Mutating a minibinder against a YdeN-like protein

Target, a YdeN-like protein: MKVFIIHGTNGNSKENWFPWLKEELEKTNIETIVPDFPTGDMQSLSSWLESFQPYIGRIDGDCIFVGHSLGPAFILSVLEQIDTRIRAAFLVAPFVSKLGIEQFDKSNKTFVEKEFNWEKIKTNCTDFTVYASDNDPYVSLERSRFVADHTDAKFKVVHGAGHFNAAAGYTKFKQLLEDIKSALQ

Starting binder: MSKRDKFIKELTKKNKNFQELVKLAGMSDEEVDNLLDKLLEMKKEAEDEDLGDVFKTLLPAVKEFFKKKVPESKVALYAHMFISNFAKTLMNN

Here is the predicted structure of the unmutated complex.
């Protein structure tokens, strides 16, 4: 059993709830991988796929993907490209569109300004959960609902969660941990 | 160089996203320094608390600053961006 945690725009493996979730999962002998992807001028779908290449051969039915913000769009692109079904995916504040914030839209372009093969994605994962906040300052609830609708996800609204990041108090995300553990049972 | 000076330098001189926010919000160097000093003092006073709880207490102070500085429609966005870069710098160090 392996869990991949995928950070968002200009993120890294040490931010938000990622280190906490990794530690909690590893207490139960679940290998948890939190890659550090290229950011800034080097942030693109192709550069992230290149960085992720060493892990592609390790993706199987015992894999769980967890993504935050832009990370879900990357996960969806991986799922449309592989020929293996995964166990489950947990998408926190996901989006696959422009946000209307120029600096983020520029950095996110190659991940979201594309067509997604939703049928291929759903062939490779049938257990999606989407978490969305009613006061996210970056990602409207409707943008995350769009992702949930196209993945047939369980859609969970968490009131007052902001962007599910450290700035909103999310250095832990206990609901996510419990939902992951439930999917493993 | 003090821990404060290292932190301020890392955030203001090496974080491009923070620099862009400062420019977009029209903040002066004095305004940035004063707000960061306030946040660092508030964090010091709460040093035994969980970091997530600390960041939640900082956010209102940053929102109050931006309410006086930018249009109401930008307050939440800029305040969250400010705290997000502040938090990233703290958690990376």
């Amino acid at each position: 059993m392996k869990v991949f945690i995928i950070h968002g725009t200009n993120g890294n493996s040490k931010e938000n709830w990622f280190p906490w979730l990794k530690e909690e999962l590893e207490k139960t002998n679940i290998e948890t991988i939190v890659p550090d992807f290229p950011t800034g001028d080097m942030q693109s779908l192709s550069s992230w796929l290149e960085s992720f290449q060493p892990y592609i051969g390790r993706i199987d039915g015992d894999c769980i993907f967890v993504g935050h913000s832009l990370g879900p769009a990357f996960i969806l692109s991986v799922l449309e490209q592989i020929d293996t079904r995964i166990r489950a995916a947990f998408l926190v504040a996901p989006f696959v569109s422009k946000l209307g914030i120029e600096q983020f839209d520029k950095s996110n372009k190659t991940f979201v300004e594309k067509e997604f093969n939703w049928e291929k994605i759903k062939t490779n994962c049938t257990d999606f959960t989407v978490y969305a906040s009613d006061n996210d300052p970056y990602v409207s609830l409707e943008r995350s609902r769009f992702v949930a609708d196209h993945t047939d996800a369980k859609f969970k609204v968490v009131h007052g969660a902001g962007h599910f990041n450290a700035a909103a108090g999310y250095t832990k995300f206990k609901q996510l941990l419990e939902d992951i553990k439930s999917a493993l049972q | 160089m003090s821990k404060r000076d290292k932190f301020i330098k890392e955030l203001t001189k090496k974080n491009k996203n923070f620099q862009e926010l400062v420019k977009l919000a029209g903040m002066s160097d004095e305004e940035v320094d004063n707000l960061l000093d306030k946040l660092l003092e508030m964090k010091k006073e709460a040093e035994d608390e969980d970091l997530g709880d600390v960041f939640k207490t900082l956010l209102p102070a940053v929102k109050e600053f931006f309410k006086k500085k930018v249009p109401e429609s930008k307050v939440a966005l800029y305040a969250h961006m400010f705290i997000s870069n502040f938090a990233k710098t703290l958690m990376n160090n």

Nothing was measured: the structures are predictions, and every effect on binding was judged from the modelled interface.

Candidate 1 carried L77F/M91R, and computed binding went down sharply. In the starting design, which served as the template, both positions lay on binder helix 5, where L77 rested against target I101 and Y138, and M91 against target E15, N16 and T171. The mutant could not be placed reliably on the target. A rigid ring at 77 or a charge at 91 may have spoiled the fit of these nonpolar side chains.

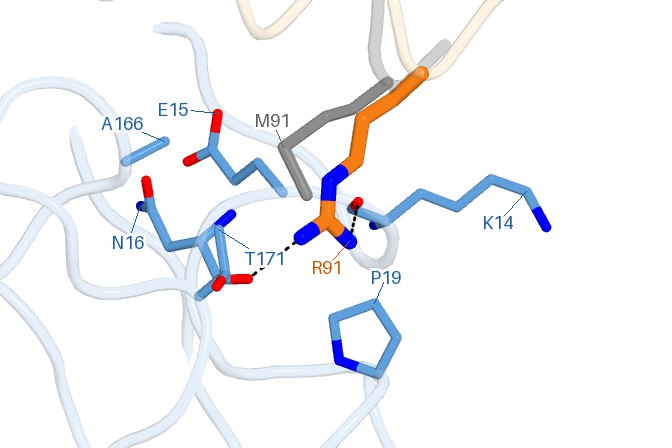
Binder M91R near target E15, N16 and T171, with the old side chain in gray, the new one in orange and target residues in blue. Dashes in these pictures mark polar contacts in a single prediction; some don't hold up in repeat predictions, and the text doesn't count them.

Candidate 2, F55E/H80M, was expected to hurt binding badly. F55 on binder helix 4 had covered target A166 and T171, and H80 on helix 5 had leaned on target P137 and Y138. No dependable binding mode emerged. Putting a carboxylate where a ring had covered methyl groups was a plausible cost, though it could not be separated from the effect of the methionine.

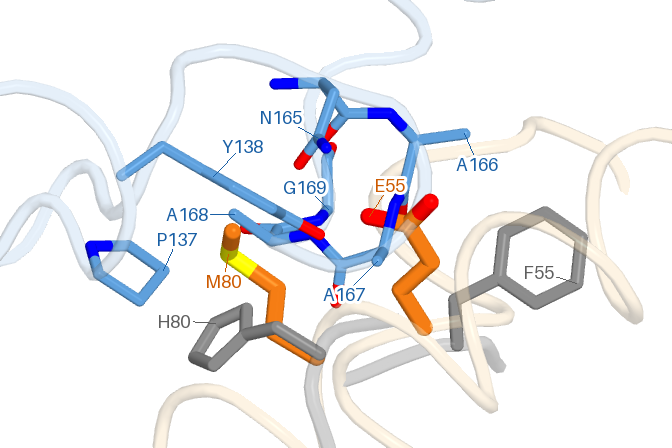
Binder H80M and F55E, laid onto the template's pose, with target P137, Y138 and A166.

With A76V/M91D in candidate 3, computed binding fell steeply. Position 76 on binder helix 5 only grazed target P137, as either alanine or valine. D91 gave up the methionine's contacts with target E15, N16 and T171 and lay against target K14 instead. Binder D50 also lost its hydrogen bond to target T171, and binder K56 its contact with target A168. Aspartate was probably too short for this patch and may have been repelled by target E15.

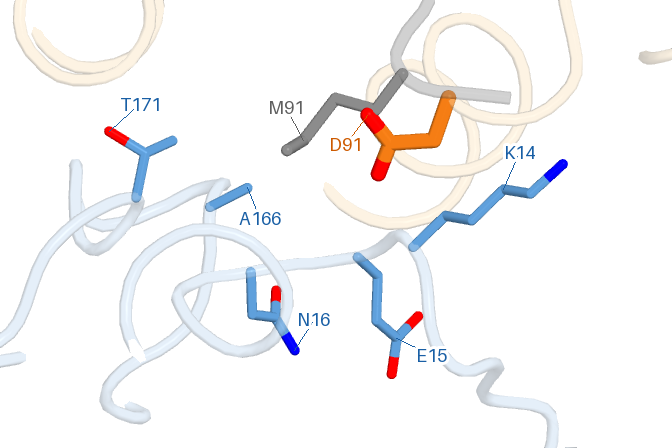
Binder M91D beside target K14, E15, N16 and T171.

Candidate 4, K16V/K88Y, left computed binding essentially unchanged. On binder helix 2, the valine lost the lysine's marginal contact with target D41. On helix 5, K88 had hydrogen-bonded to the backbone of target N10, whereas Y88 lay over target G11 and N12 and hydrogen-bonded to the latter. Binder S84 gained a hydrogen bond to target N165 and binder N92 a contact with target K14, while binder D50 lost its bond to target T171. Gains and losses may have cancelled, and the template was kept.

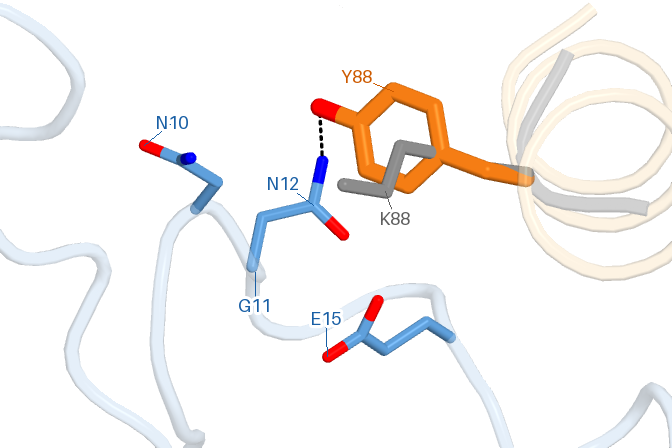
Binder K88Y with target N10, G11 and N12.

Candidate 5 introduced N17T/L51D, and computed binding dropped a long way. N17 on binder helix 2 had hydrogen-bonded to target N10, while L51 on helix 4 had only brushed target T171. The mutant's placement was too uncertain to show new contacts. Threonine may have lacked the reach of the asparagine amide, or aspartate may have been unwelcome next to the binder's already acidic D50.

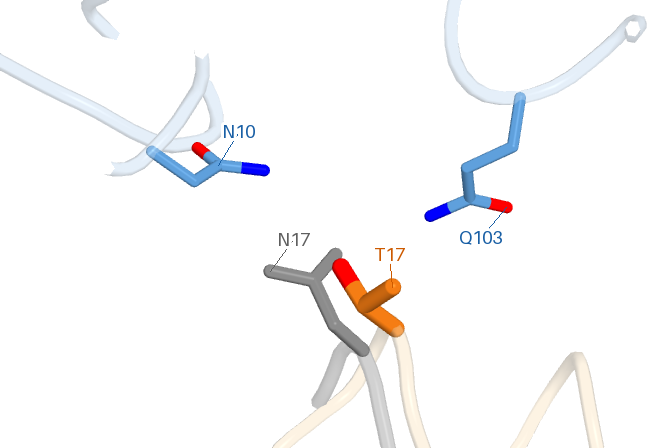
Binder N17T near target N10 and Q103.

L59F/H80W, in candidate 6, brought a large fall in computed binding. L59 on binder helix 4 had been just within reach of target A167, and binder H80 had sat against target P137 and Y138. Both replacements were larger aromatics, so crowding was a reasonable guess, but there was no trustworthy complex in which to check it.

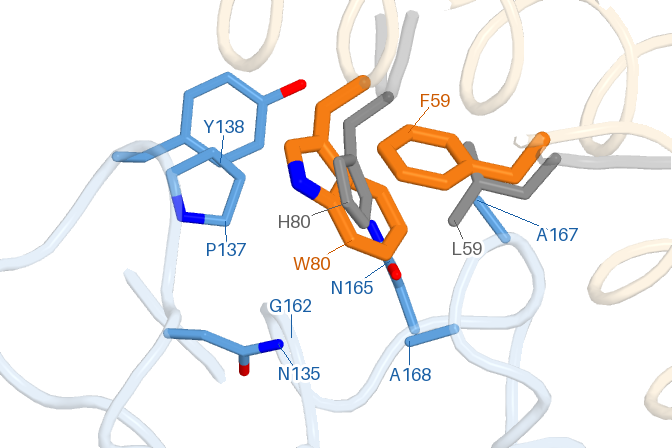
Binder H80W and L59F with target P137, Y138, N165 and A167.

Candidate 7, L51F/A76L, was expected to hurt binding severely. In the template, binder L51 made only light contact with target T171, as did binder A76 with target P137. With both enlarged, the binder had no well-defined position. Such faint original contacts did not explain a loss of this size.

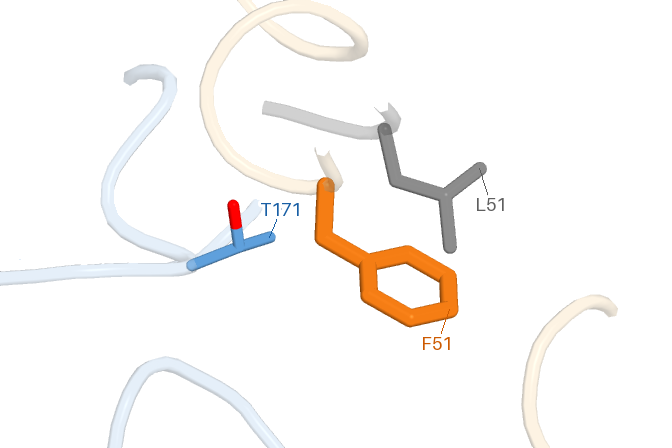
Binder L51F, laid onto the template's pose, next to target T171.

Candidate 8 combined F55M/S84N, and computed binding went down. Binder M55 still touched target A166 and reached A167, but lacked the ring's contact with target T171. On helix 5, N84 stayed marginally in touch with target N165 and A167 and no longer grazed Y138. Binder L51 settled against target T171, while packing was lost between binder K56 and target A168 and between binder H80 and target Y138. A flexible nonpolar chain seemed an incomplete substitute for the ring, although S84N may have shared the cost.

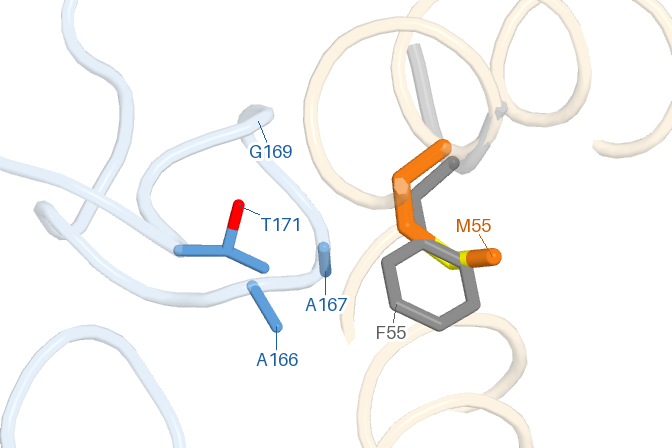
Binder F55M among target A166, A167 and T171.

For candidate 9, K16T/L51R, computed binding went far down. Binder K16 had been at the fringe of target D41, and binder L51 at the fringe of target T171. The prediction gave no convincing arrangement for the mutant, leaving the cause unclear. Acidic, aromatic and basic replacements of L51 had now all accompanied large losses, which hinted that leucine mattered there, though each came with a second mutation.

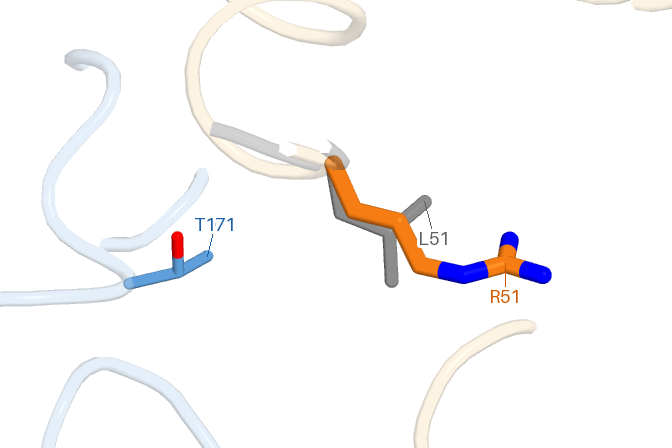
Binder L51R beside target T171.

Candidate 10 carried S73E/I83M, and computed binding went up. Both positions lay on binder helix 5. Residue 73 had no lasting contact with the target before or after, and M83 rested on target A167 as the isoleucine had. Nearby, binder H80 exchanged its packing against target Y138 for a backbone hydrogen bond to that residue, and binder D50 lost its hydrogen bond to target T171. Glutamate and methionine generally suit a helix better than serine and isoleucine, which may have helped, but the contacts singled out neither mutation. This candidate became the template.

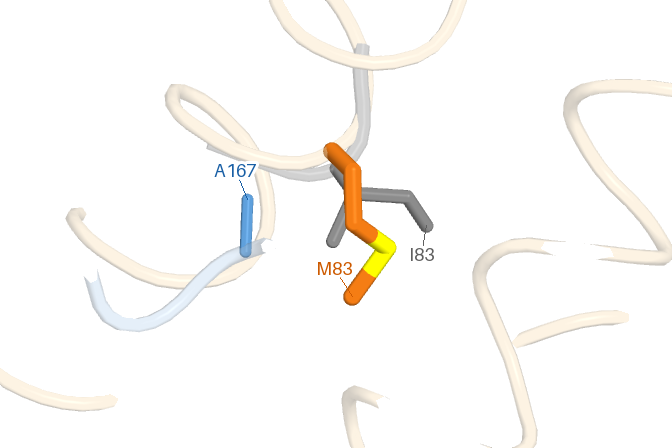
Binder I83M next to target A167.

Candidate 11 added M81L/A87M to the new template and was expected to hurt binding greatly. On binder helix 5, M81 had both packed against target Y138 and made a backbone hydrogen bond to it, while A87 had skimmed target A166 and A167. The mutant had no reliable docking position. Branched leucine may have fitted the tyrosine less well, or a long side chain at 87 may have pushed the helix away.

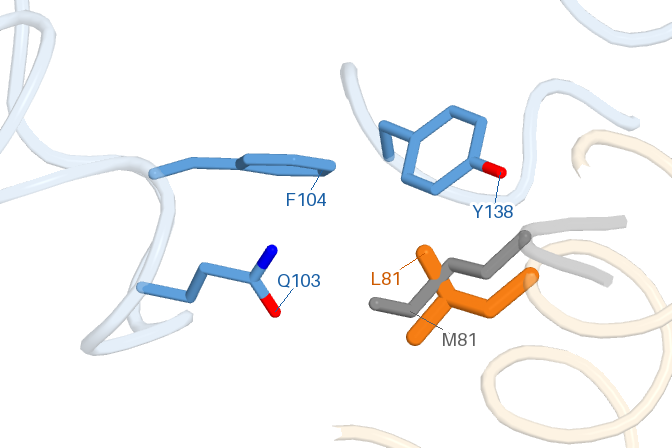
Binder M81L with target Q103, F104 and Y138.

In candidate 12, E20F/M83R sent computed binding down heavily. F20 on binder helix 2 turned a glancing contact with target Q103 into packing, and binder R83 stayed against target A167 while hydrogen-bonding to its backbone. Binder F55 and A87 also gained contact with target A167, and binder M91 with target A166. However, target T171 lost both its backbone hydrogen bond with binder G52 and its packing with binder F55. The added contacts apparently did not make up for loosening helix 4's hold on that threonine.

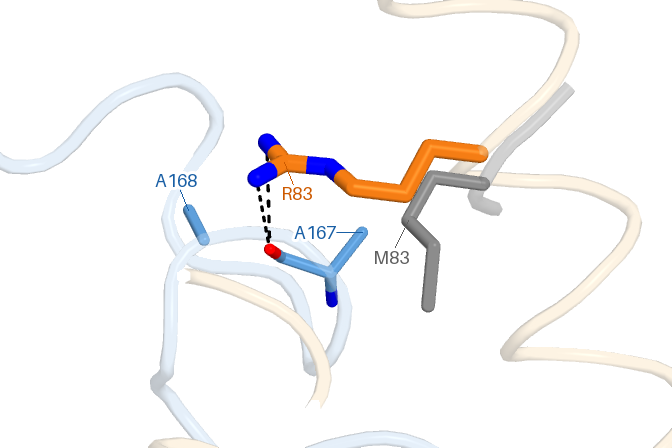
Binder M83R near target A167 and A168.

Candidate 13, G52A/A76S, lowered computed binding by a wide margin. G52 on binder helix 4 had made a backbone hydrogen bond to target T171, and the alanine lost it, touching target G169 instead. Binder residue 76 remained at the edge of target P137. The visible change was thus at 52, where a methyl group may have hindered the close approach that glycine allowed, though a cost from A76S could not be excluded.

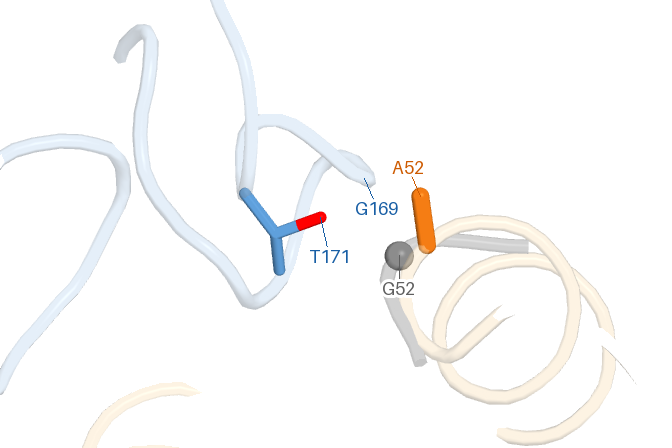
Binder G52A with target G169 and T171.

With F55E/A76L, candidate 14 showed a steep decline in computed binding. The binder was modelled in a different pose. Its E55 hydrogen-bonded to target S44 and S46, including the backbone of S46, and lay against target S46 and T110, while its L76 met target Q81. The ring's contacts with target A166 and T171 were gone. Both mutations had appeared in earlier large losses, and the move suggested that the original site no longer suited the binder.

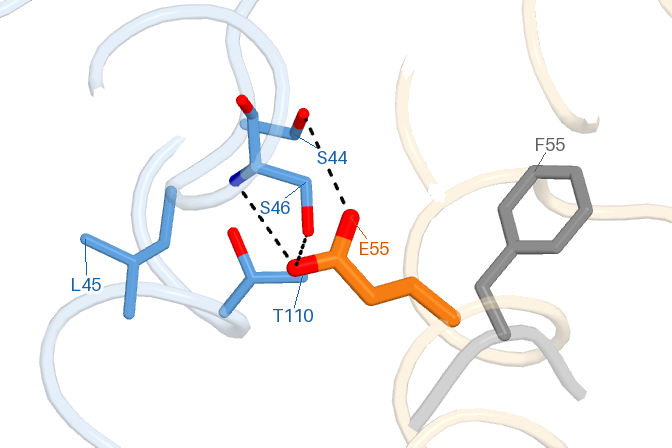
Binder F55E, with the old binder laid onto the new pose, near target S44, S46 and T110.

Candidate 15, E20N/L77K, was expected to hurt binding a great deal. Binder residue 20 stayed in only faint contact with target Q103. Binder L77 had lain against target Y138 in this template, but K77 lay against target I101, and binder H80 lost its backbone hydrogen bond to target Y138. A charged side chain probably suited this largely nonpolar patch poorly and disturbed the contacts around the tyrosine.

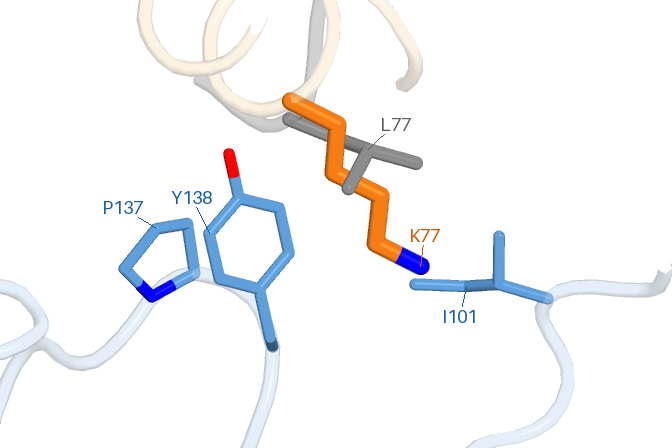
Binder L77K among target I101, P137 and Y138.

K16V/M83Y made up candidate 16, for which computed binding went down drastically. In the current template, binder K16 formed a salt bridge with target D41 and binder M83 rested on target A167. No credible complex was found for the mutant. Since K16V had been tolerated in candidate 4, the bulky tyrosine was the likelier cause, although the valine now removed a salt bridge where earlier it had removed only a slight contact.

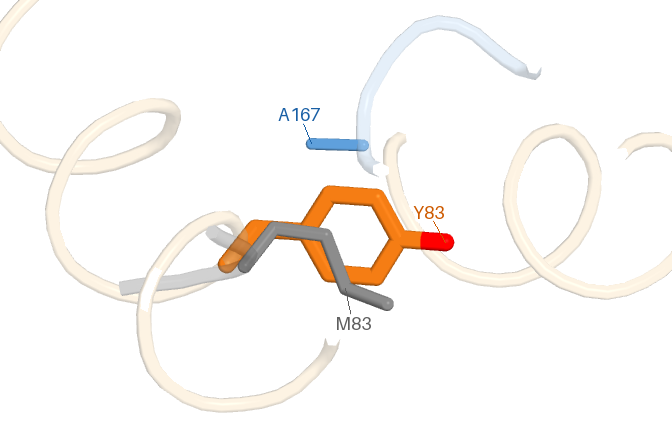
Binder M83Y beside target A167.

Candidate 17 carried G52S/L77V, and computed binding decreased. Binder S52 kept the backbone hydrogen bond to target T171 and added contact with target G169, so a side chain at 52 did not always break that bond. Binder V77 only skimmed target I101, P137 and Y138, where leucine had packed against the tyrosine. Binder H80 lost its backbone hydrogen bond to target Y138, and binder K88 its salt bridge with target E15. Valine seemed too short for the patch, though the serine may also have contributed.

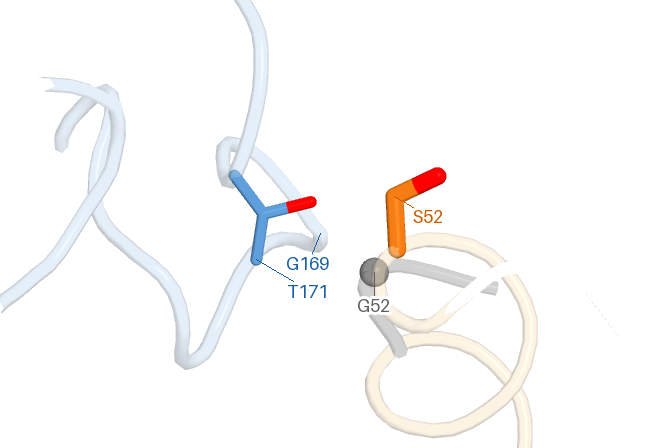
Binder G52S near target G169 and T171.

Candidate 18, K43A/H80D, was expected to help binding. Position 43 on binder helix 3 had no persistent target contact as either residue. Binder H80 had touched target P137 and made a backbone hydrogen bond to target Y138, whereas D80 packed against both and hydrogen-bonded to target Y138 and N165. Binder S84 also gained a hydrogen bond to target N165, binder L77 regained target I101, and binder L51 closed onto target T171. A small hydrogen-bond acceptor at 80 probably let helix 5 seat more closely, although an indirect effect of K43A was not ruled out. Both mutations were kept.

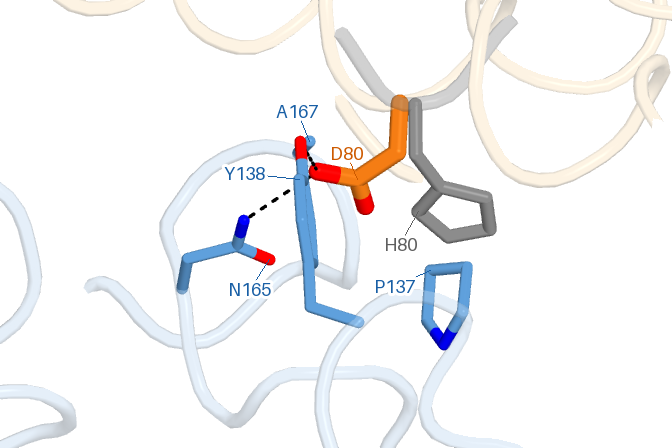
Binder H80D with target P137, Y138 and N165.

The best design overall was candidate 18, which carried K43A/S73E/H80D/I83M relative to the start. Its computed binding was far above that of the starting design, and its interface was predicted with confidence.

Final binder: MSKRDKFIKELTKKNKNFQELVKLAGMSDEEVDNLLDKLLEMAKEAEDEDLGDVFKTLLPAVKEFFKKKVPEEKVALYADMFMSNFAKTLMNN

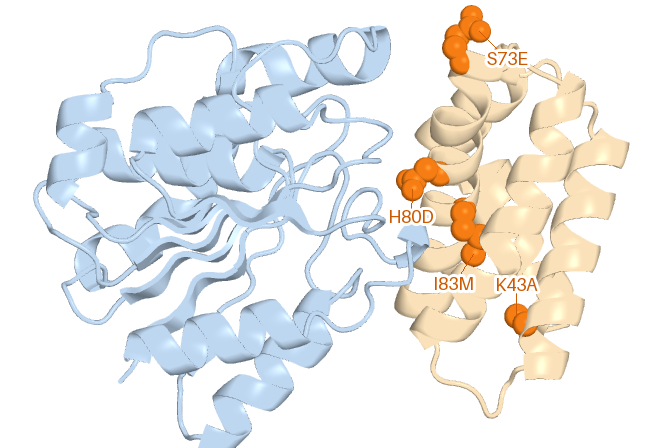
The whole final complex, with the target in pale blue, the binder in pale orange and the side chains that differ from the start as orange spheres.

Taken together, the predictions favored a binder that held target P137 and Y138 with helix 5, and the target stretch from N165 to K172 with helices 4 and 5. Around the target tyrosine, they preferred binder leucine at 77, methionine at 81, which also reached target F104, and a short hydrogen-bond acceptor, aspartate, at 80. Binder D80 and S84 both bonded to target N165, and a flexible methionine at 83 covered target A167. Around target T171, the preferred binder residues were leucine at 51, glycine at 52 with its backbone hydrogen bond, and an aromatic phenylalanine at 55. These were flanked by binder D50, paired with target K172, and binder K56, lying along target A168 and G169.

At the target loop from N10 to N16, the predictions favored hydrogen-bonding side chains at binder 17 and 88, where tyrosine did about as well as lysine, and a long uncharged methionine at 91. They disfavored designs with a charge at binder 51, 55, 77, 83 or 91, a larger ring at 51, 77, 80 or 83, a shorter residue at 77, or a replacement for G52 or A76. Because mutations came in pairs, each of these preferences was an inference. Added contacts alone did not reliably raise computed binding, and the best design gained its new ones while keeping hold of both target Y138 and T171.